Designing a minibinder against a DUF3276 family protein

Target, a DUF3276 family protein: MTDDKGIASIKVAAGKRTYFIDAKKTKEGATYLKLSESKRLDNGEYERHQIMIFEEDINNIVEALRKILPHFKTYKKPETKSKMEQIKEKFSNAYKPWTEEDDLKLTELFCEGKKAKELSEIFQRNVGAINSRIEKLELK

Starting binder: SLEAQRARERALIIQILDRIKAGTADMPFILRIQNQLSIFGLQVALVFLKNKRHHDPKQAPAYQRAIDSARRVLRRKQRAAAAQ

Here is the predicted structure of the unmutated complex.
């Protein structure tokens, strides 16, 4: 274990917890997945846990996860590339600041009579964000 | 196309806004740009200029001059369109 070669490592930060997902290879050439958790305790110390899943078991574990994940209400099942692209396009601007060009285009379309729902689709922002910006620009 | 025209007019409006924000706007430049704008483009520009005037007291006199000029150009273009 201490002599094992790291192939890839992905870190997932989650506040007091950090998860590590590592692909590693033993000196005998066996590839395995290492799932690690480092959790910061209230006393400032760290609690660490890990499990190892060897390559021959990976398909079975992935299939089991695929069956379990839909029970989580926040889980979003990976879609085909086109569906994922559609979701990203629809909401890709939700957290971006409004540029002056965006504000001009919003003003333009508002003057044309377009409503908040249509503006939401055009700008890839929810209706609340559209209405908030309309108010800030004093278009009403 | 209509979208190409609107994109061109947005760029023209931005030129006016940039000059006013920088304190380097002169009325011959502003008027030349406003004369190139359609009736709709001038209406959009007026909405935006009024908002900018409200939020930039230092440049408010320059925004006001641009507003007054845009109103005059708009009225002229509206009269010309009505005569057709």

Nothing here is measured: all structures and effects on binding are a model's predictions.

1. Problem: Binder V44 rests on target E108, and binder H54 grazes target E138, both from helix 3. Is V44A/H54V predicted to bind more tightly or more loosely than the starting design? Solution: Far more loosely, so the start remains the parent sequence. No reliable binding pose emerges. Alanine may be too small to replace valine, though either mutation could be responsible.

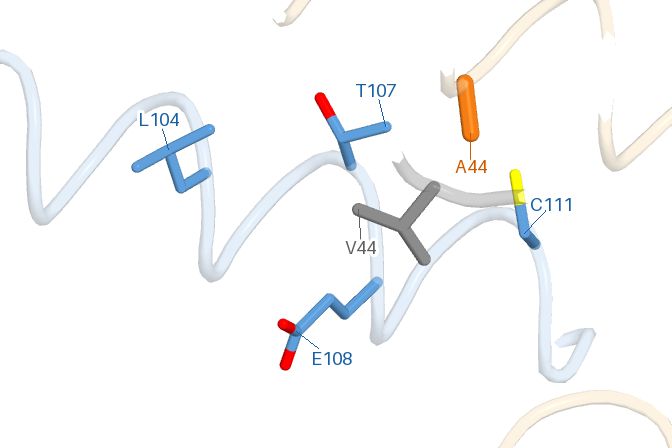
V44A near target L104, T107, E108 and C111, with the old side chain gray, the new one orange and target residues blue. The close-ups each come from a single predicted structure, whose polar contacts are dashed; a bond that most other predictions lack is treated as absent in the text.

2. Problem: On binder helix 1, R6 forms a salt bridge with target E112, and R10 with target E108. Is R6K/R10F expected to bind less or more avidly than the parent sequence? Solution: Far less avidly. The candidate cannot be placed with confidence. Phenylalanine cannot pair with a carboxylate, and lysine may imitate arginine's reach poorly.

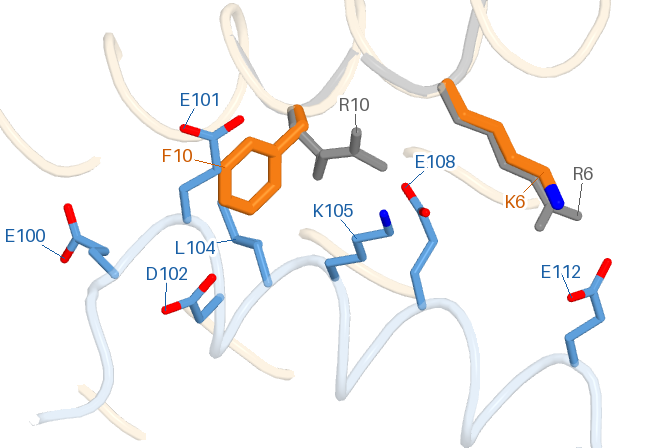
R6K/R10F laid onto the parent's pose, near target L104, K105, E108 and E112.

3. Problem: Binder R10 also lies against target L104 and K105, while F40, on binder helix 3, covers target E108 and C111. Does R10E/F40M help or hurt predicted binding? Solution: It hurts greatly, leaving no trustworthy pose. Glutamate might suit target K105, but repulsion from target E108 plausibly outweighs that. Methionine's share is unknown.

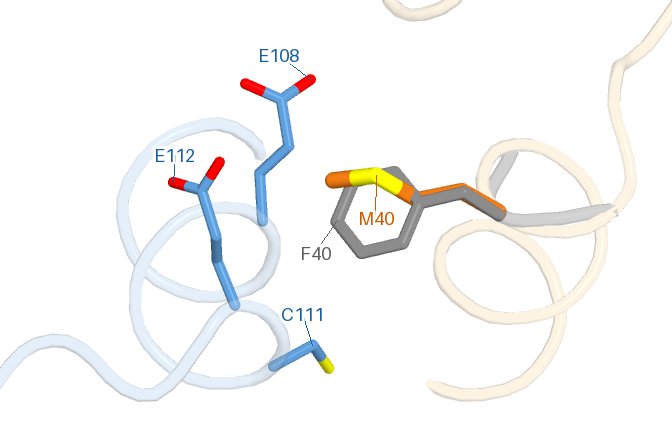
F40M laid onto the parent's pose, near target E108, C111 and E112.

4. Problem: On binder helix 3, F48 touches target E100, D103, L104 and T107, and N51 hydrogen-bonds to the backbone of target L137. What is the computed outcome of F48I/N51R? Solution: Impaired binding, with uncertain placement. Isoleucine probably covers less surface, and arginine may be too long for a close backbone hydrogen bond.

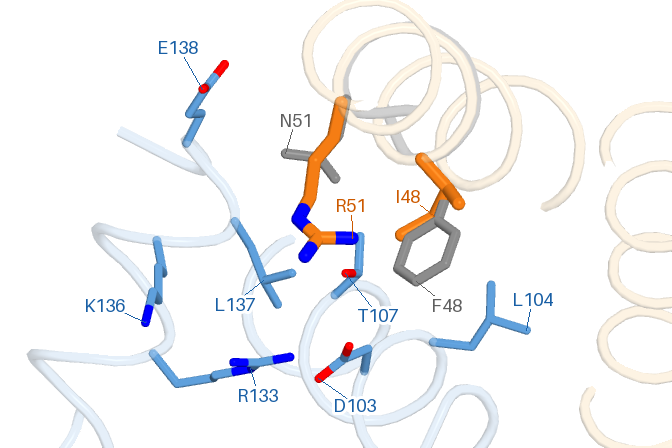
F48I/N51R near target D103, L104, T107, K136, L137 and E138.

5. Problem: K21, on binder helix 1, pairs with target E100, and binder N51 meets target L137. Would I regret ordering K21M/N51D? Solution: Probably; predicted binding gets much worse, and no dependable pose appears. Methionine removes a positive charge, while aspartate replaces a hydrogen-bond donor with a negative charge, likely unwelcome near target E138.

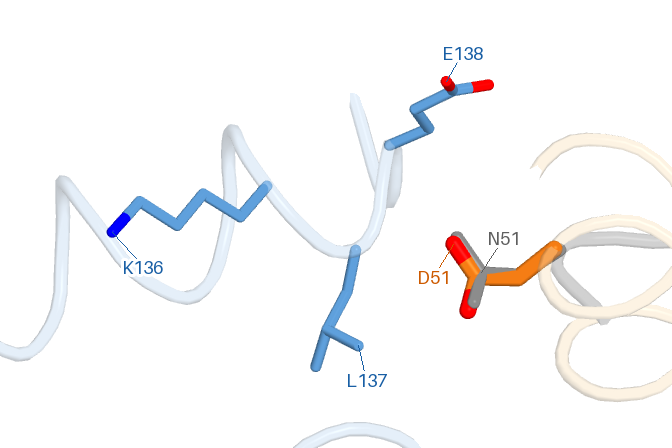
N51D beside target K136, L137 and E138.

6. Problem: Binder F40 covers target E108 and C111, while binder H54 only brushes target E138. Is F40L/H54R modelled to bind more tightly or more loosely? Solution: More tightly, and it becomes the parent sequence. Binder R54 lies against target E138 and forms a salt bridge, while binder L40 only skims the target. Binder K21 loses its bridge, and binder N51 its packing against target L137. The new charge pair may outweigh these losses, but neither mutation is tested alone.

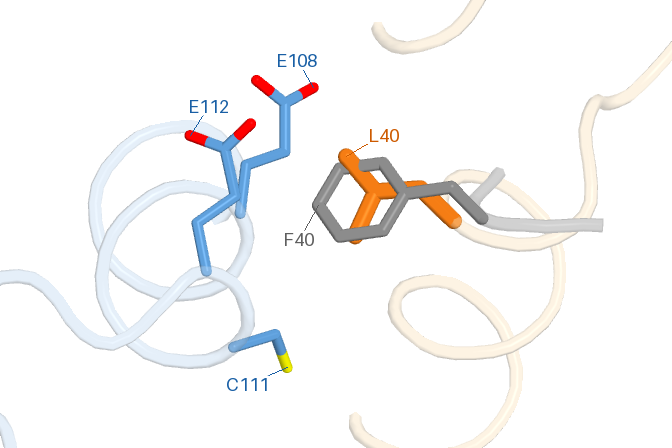
F40L beside target E108, C111 and E112.

7. Problem: Binder R10 now bridges target E101 and E108, while D18, also on binder helix 1, sits near the like-charged target E100. Is R10S/D18K predicted to bind less or more avidly? Solution: Far less avidly, without a clear pose. Serine cannot replace those bridges, and any relief of repulsion at position 18 apparently fails to compensate.

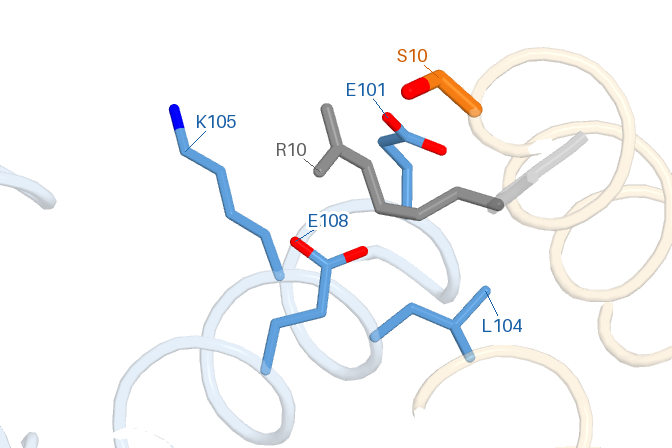
R10S laid onto the parent's pose, near target E101, L104, K105 and E108.

8. Problem: Binder R6 pairs with target E112, and binder R54 with target E138. Does R6L/R54N help or hurt? Solution: It badly hurts modelled binding, and the binder's position is unresolved. Both replacements are neutral, so lost attraction to the glutamates is a likely cause.

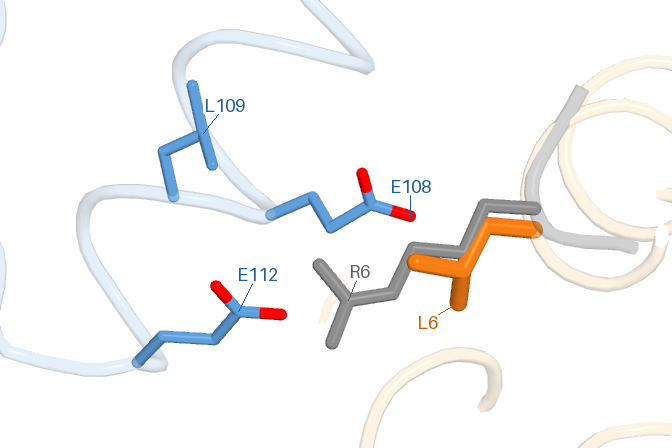
R6L near target E108, L109 and E112.

9. Problem: Besides forming bridges, binder R6 and R54 lean on target E108 and E138, respectively. How does R6Y/R54H affect predicted binding? Solution: It is severely impaired, and no convincing pose results. Rings offer packing surface, but tyrosine and mostly neutral histidine probably cannot supply the needed charge.

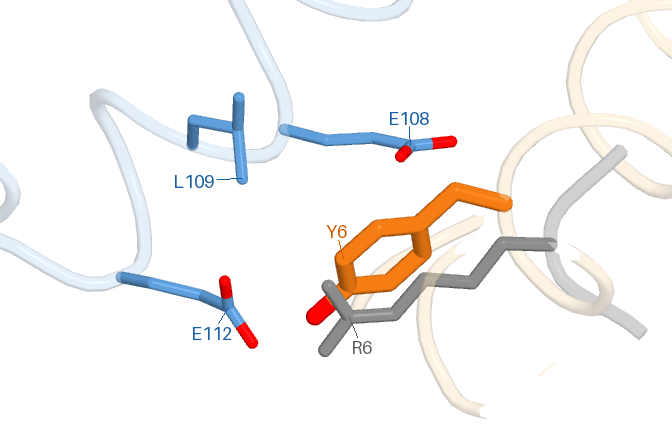
R6Y laid onto the parent's pose, near target E108, L109 and E112.

10. Problem: On binder helix 3, L40 grazes target E108, C111 and E112, V47 touches target T107, and F48 covers target D103, L104 and T107. Would I regret ordering L40F/V47K/F48M? Solution: No, predicted binding improves, and this becomes the parent sequence. Binder F40 packs more fully, and binder M48 keeps its predecessor's partners. Binder K47 spans target T107, C111 and L139, hydrogen-bonding to the L139 backbone, while binder N51 gains a bond to the backbone of target K136. Fuller packing and lysine's reach may both contribute.

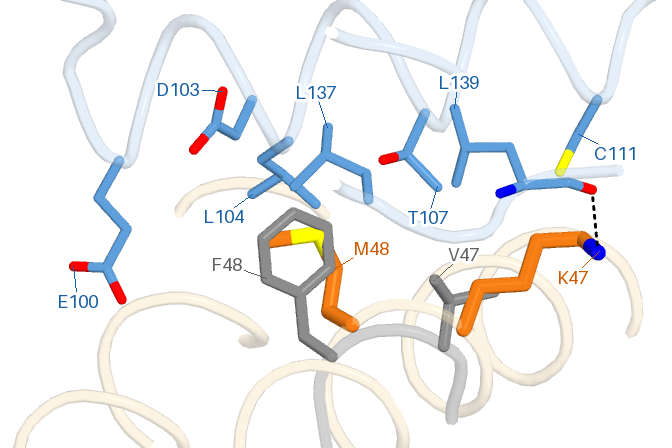
V47K and F48M near target D103, L104, T107, C111 and L139.

11. Problem: Binder D26, in a loop, and L31, on helix 2, make no lasting target contact. Is D26N/L31D expected to bind more tightly or more loosely? Solution: Neither; it fares about as well, and the parent sequence stays. Neither new residue engages the target, which probably explains the tolerance, although binder K52 loses its bridge to target E100.

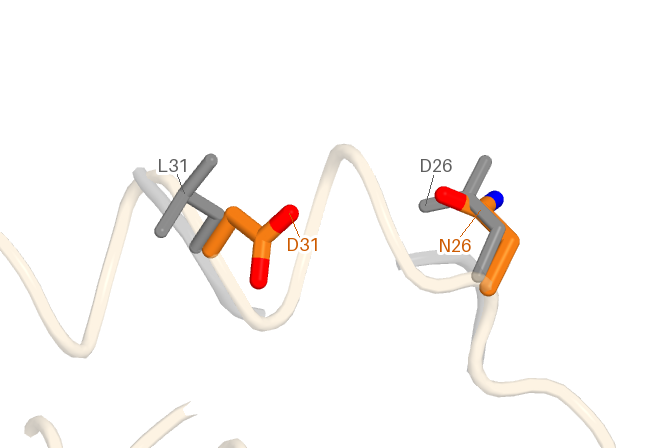
D26N/L31D, with no target residue close enough to draw.

12. Problem: Binder L17, on helix 1, touches target E100, while binder F29, on helix 2, has no regular target partner. Is L17A/F29P computed to bind less or more avidly? Solution: More avidly, and both mutations enter the parent sequence. Neither new residue holds a target contact, and binder R6, F40 and V44 each shed an interaction. The contacts do not explain the gain.

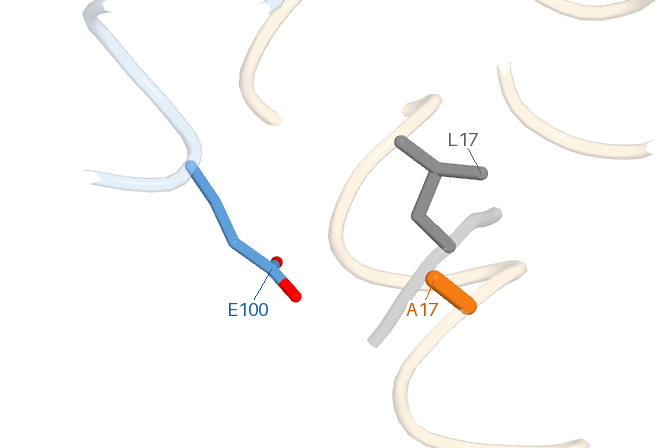
L17A near target E100.

13. Problem: Binder F40 covers target E108 and C111, and binder N51 hydrogen-bonds to target E138 and the backbone of target K136. Does F40K/N51I help or hurt? Solution: It hurts predicted binding greatly. Binder K40 scarcely reaches target E108 and E112, and binder I51 touches target L137 without hydrogen bonds. Binder R10 also stops packing against target E108. Added positive charge seems a poor trade for close fit and polar bonds.

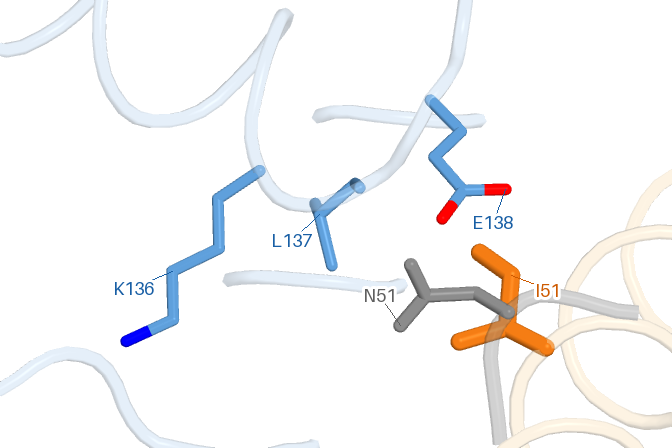
N51I beside target K136, L137 and E138.

14. Problem: On binder helix 3, V44 meets target T107 and E108, and K52 bridges to target E100. What is the modelled outcome of V44I/K52Y? Solution: Weaker binding. Binder I44 keeps the same partners, while binder Y52 packs against and hydrogen-bonds to target E100, now bridged by binder K21. Binder K47 and N51 each lose a hydrogen bond, and binder F40 leaves target C111. The extra bulk may shift the helix.

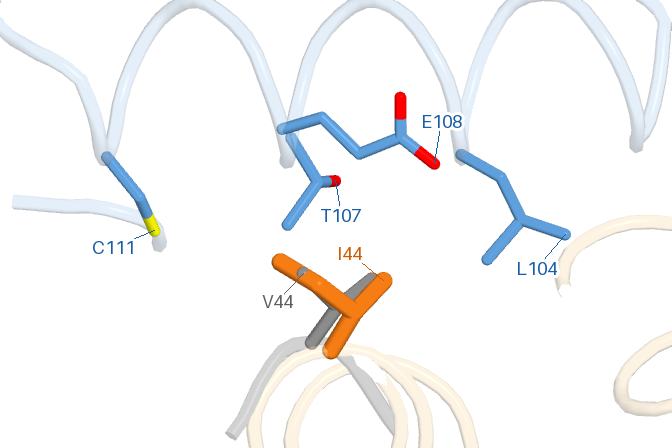
V44I near target L104, T107, E108 and C111.

15. Problem: Binder F40 rests on target E108 and C111, and binder M48 on target L104. Would I regret ordering F40L/M48L? Solution: Probably; computed binding gets worse. Binder L48 retains target L104, but binder L40 trades target C111 for E112, and binder R10 loses packing against target E108. Leucine at 40 may carry a cost that H54R masks in candidate 6, though M48L could also matter.

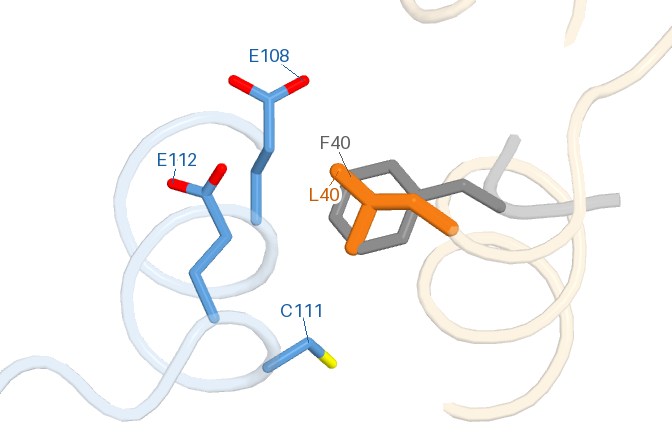
F40L near target E108, C111 and E112.

16. Problem: Binder F40 covers target E108 and C111, while binder K52 and R54 bridge target E100 and E138, respectively. Is F40Y/K52D/R54I predicted to bind more tightly or more loosely? Solution: Far more loosely, with no reliable placement. Removing both positive charges and setting aspartate near target E100 probably does the damage; tyrosine's effect cannot be separated.

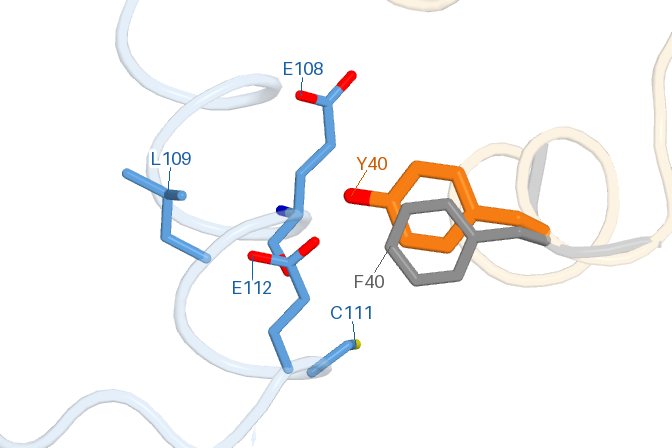
F40Y laid onto the parent's pose, near target E108, L109, C111 and E112.

The best design is candidate 12, carrying L17A/F29P/V47K/F48M/H54R. It is predicted to bind far better than the start, with a confidently modelled interface.

Final binder: SLEAQRARERALIIQIADRIKAGTADMPPILRIQNQLSIFGLQVALKMLKNKRRHDPKQAPAYQRAIDSARRVLRRKQRAAAAQ

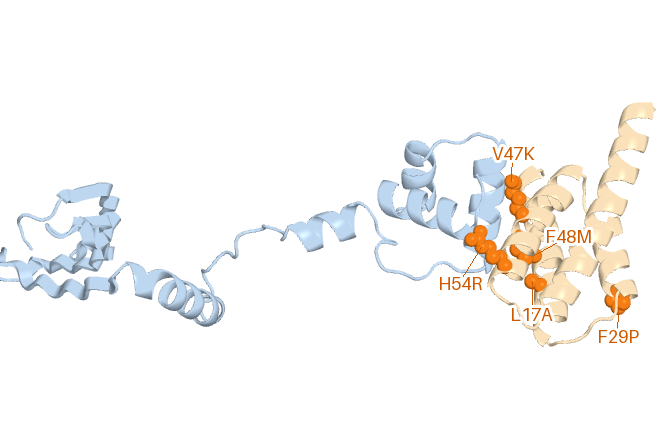
The final complex, with the target pale blue, the binder pale orange and side chains that differ from the start as orange spheres.

The predictions favor long, positive side chains facing this target's glutamates: binder R6 at target E112, R10 at target E101 and E108, K52 at target E100, and R54 at target E138. They also favor hydrophobic packing, with binder I13, I14 and M48 around target L104, compact V44 against target T107 and E108, and aromatic F40 over target E108 and C111. Near the target's C-terminus, they favor hydrogen-bond donors: binder K47 reaches the backbone of target L139, and binder N51 that of target K136.

They disfavor candidates that remove the interface arginines, put acids at binder positions 10, 51 or 52, replace N51 or resize V44. Because every candidate combines mutations, these preferences for individual positions remain inferences.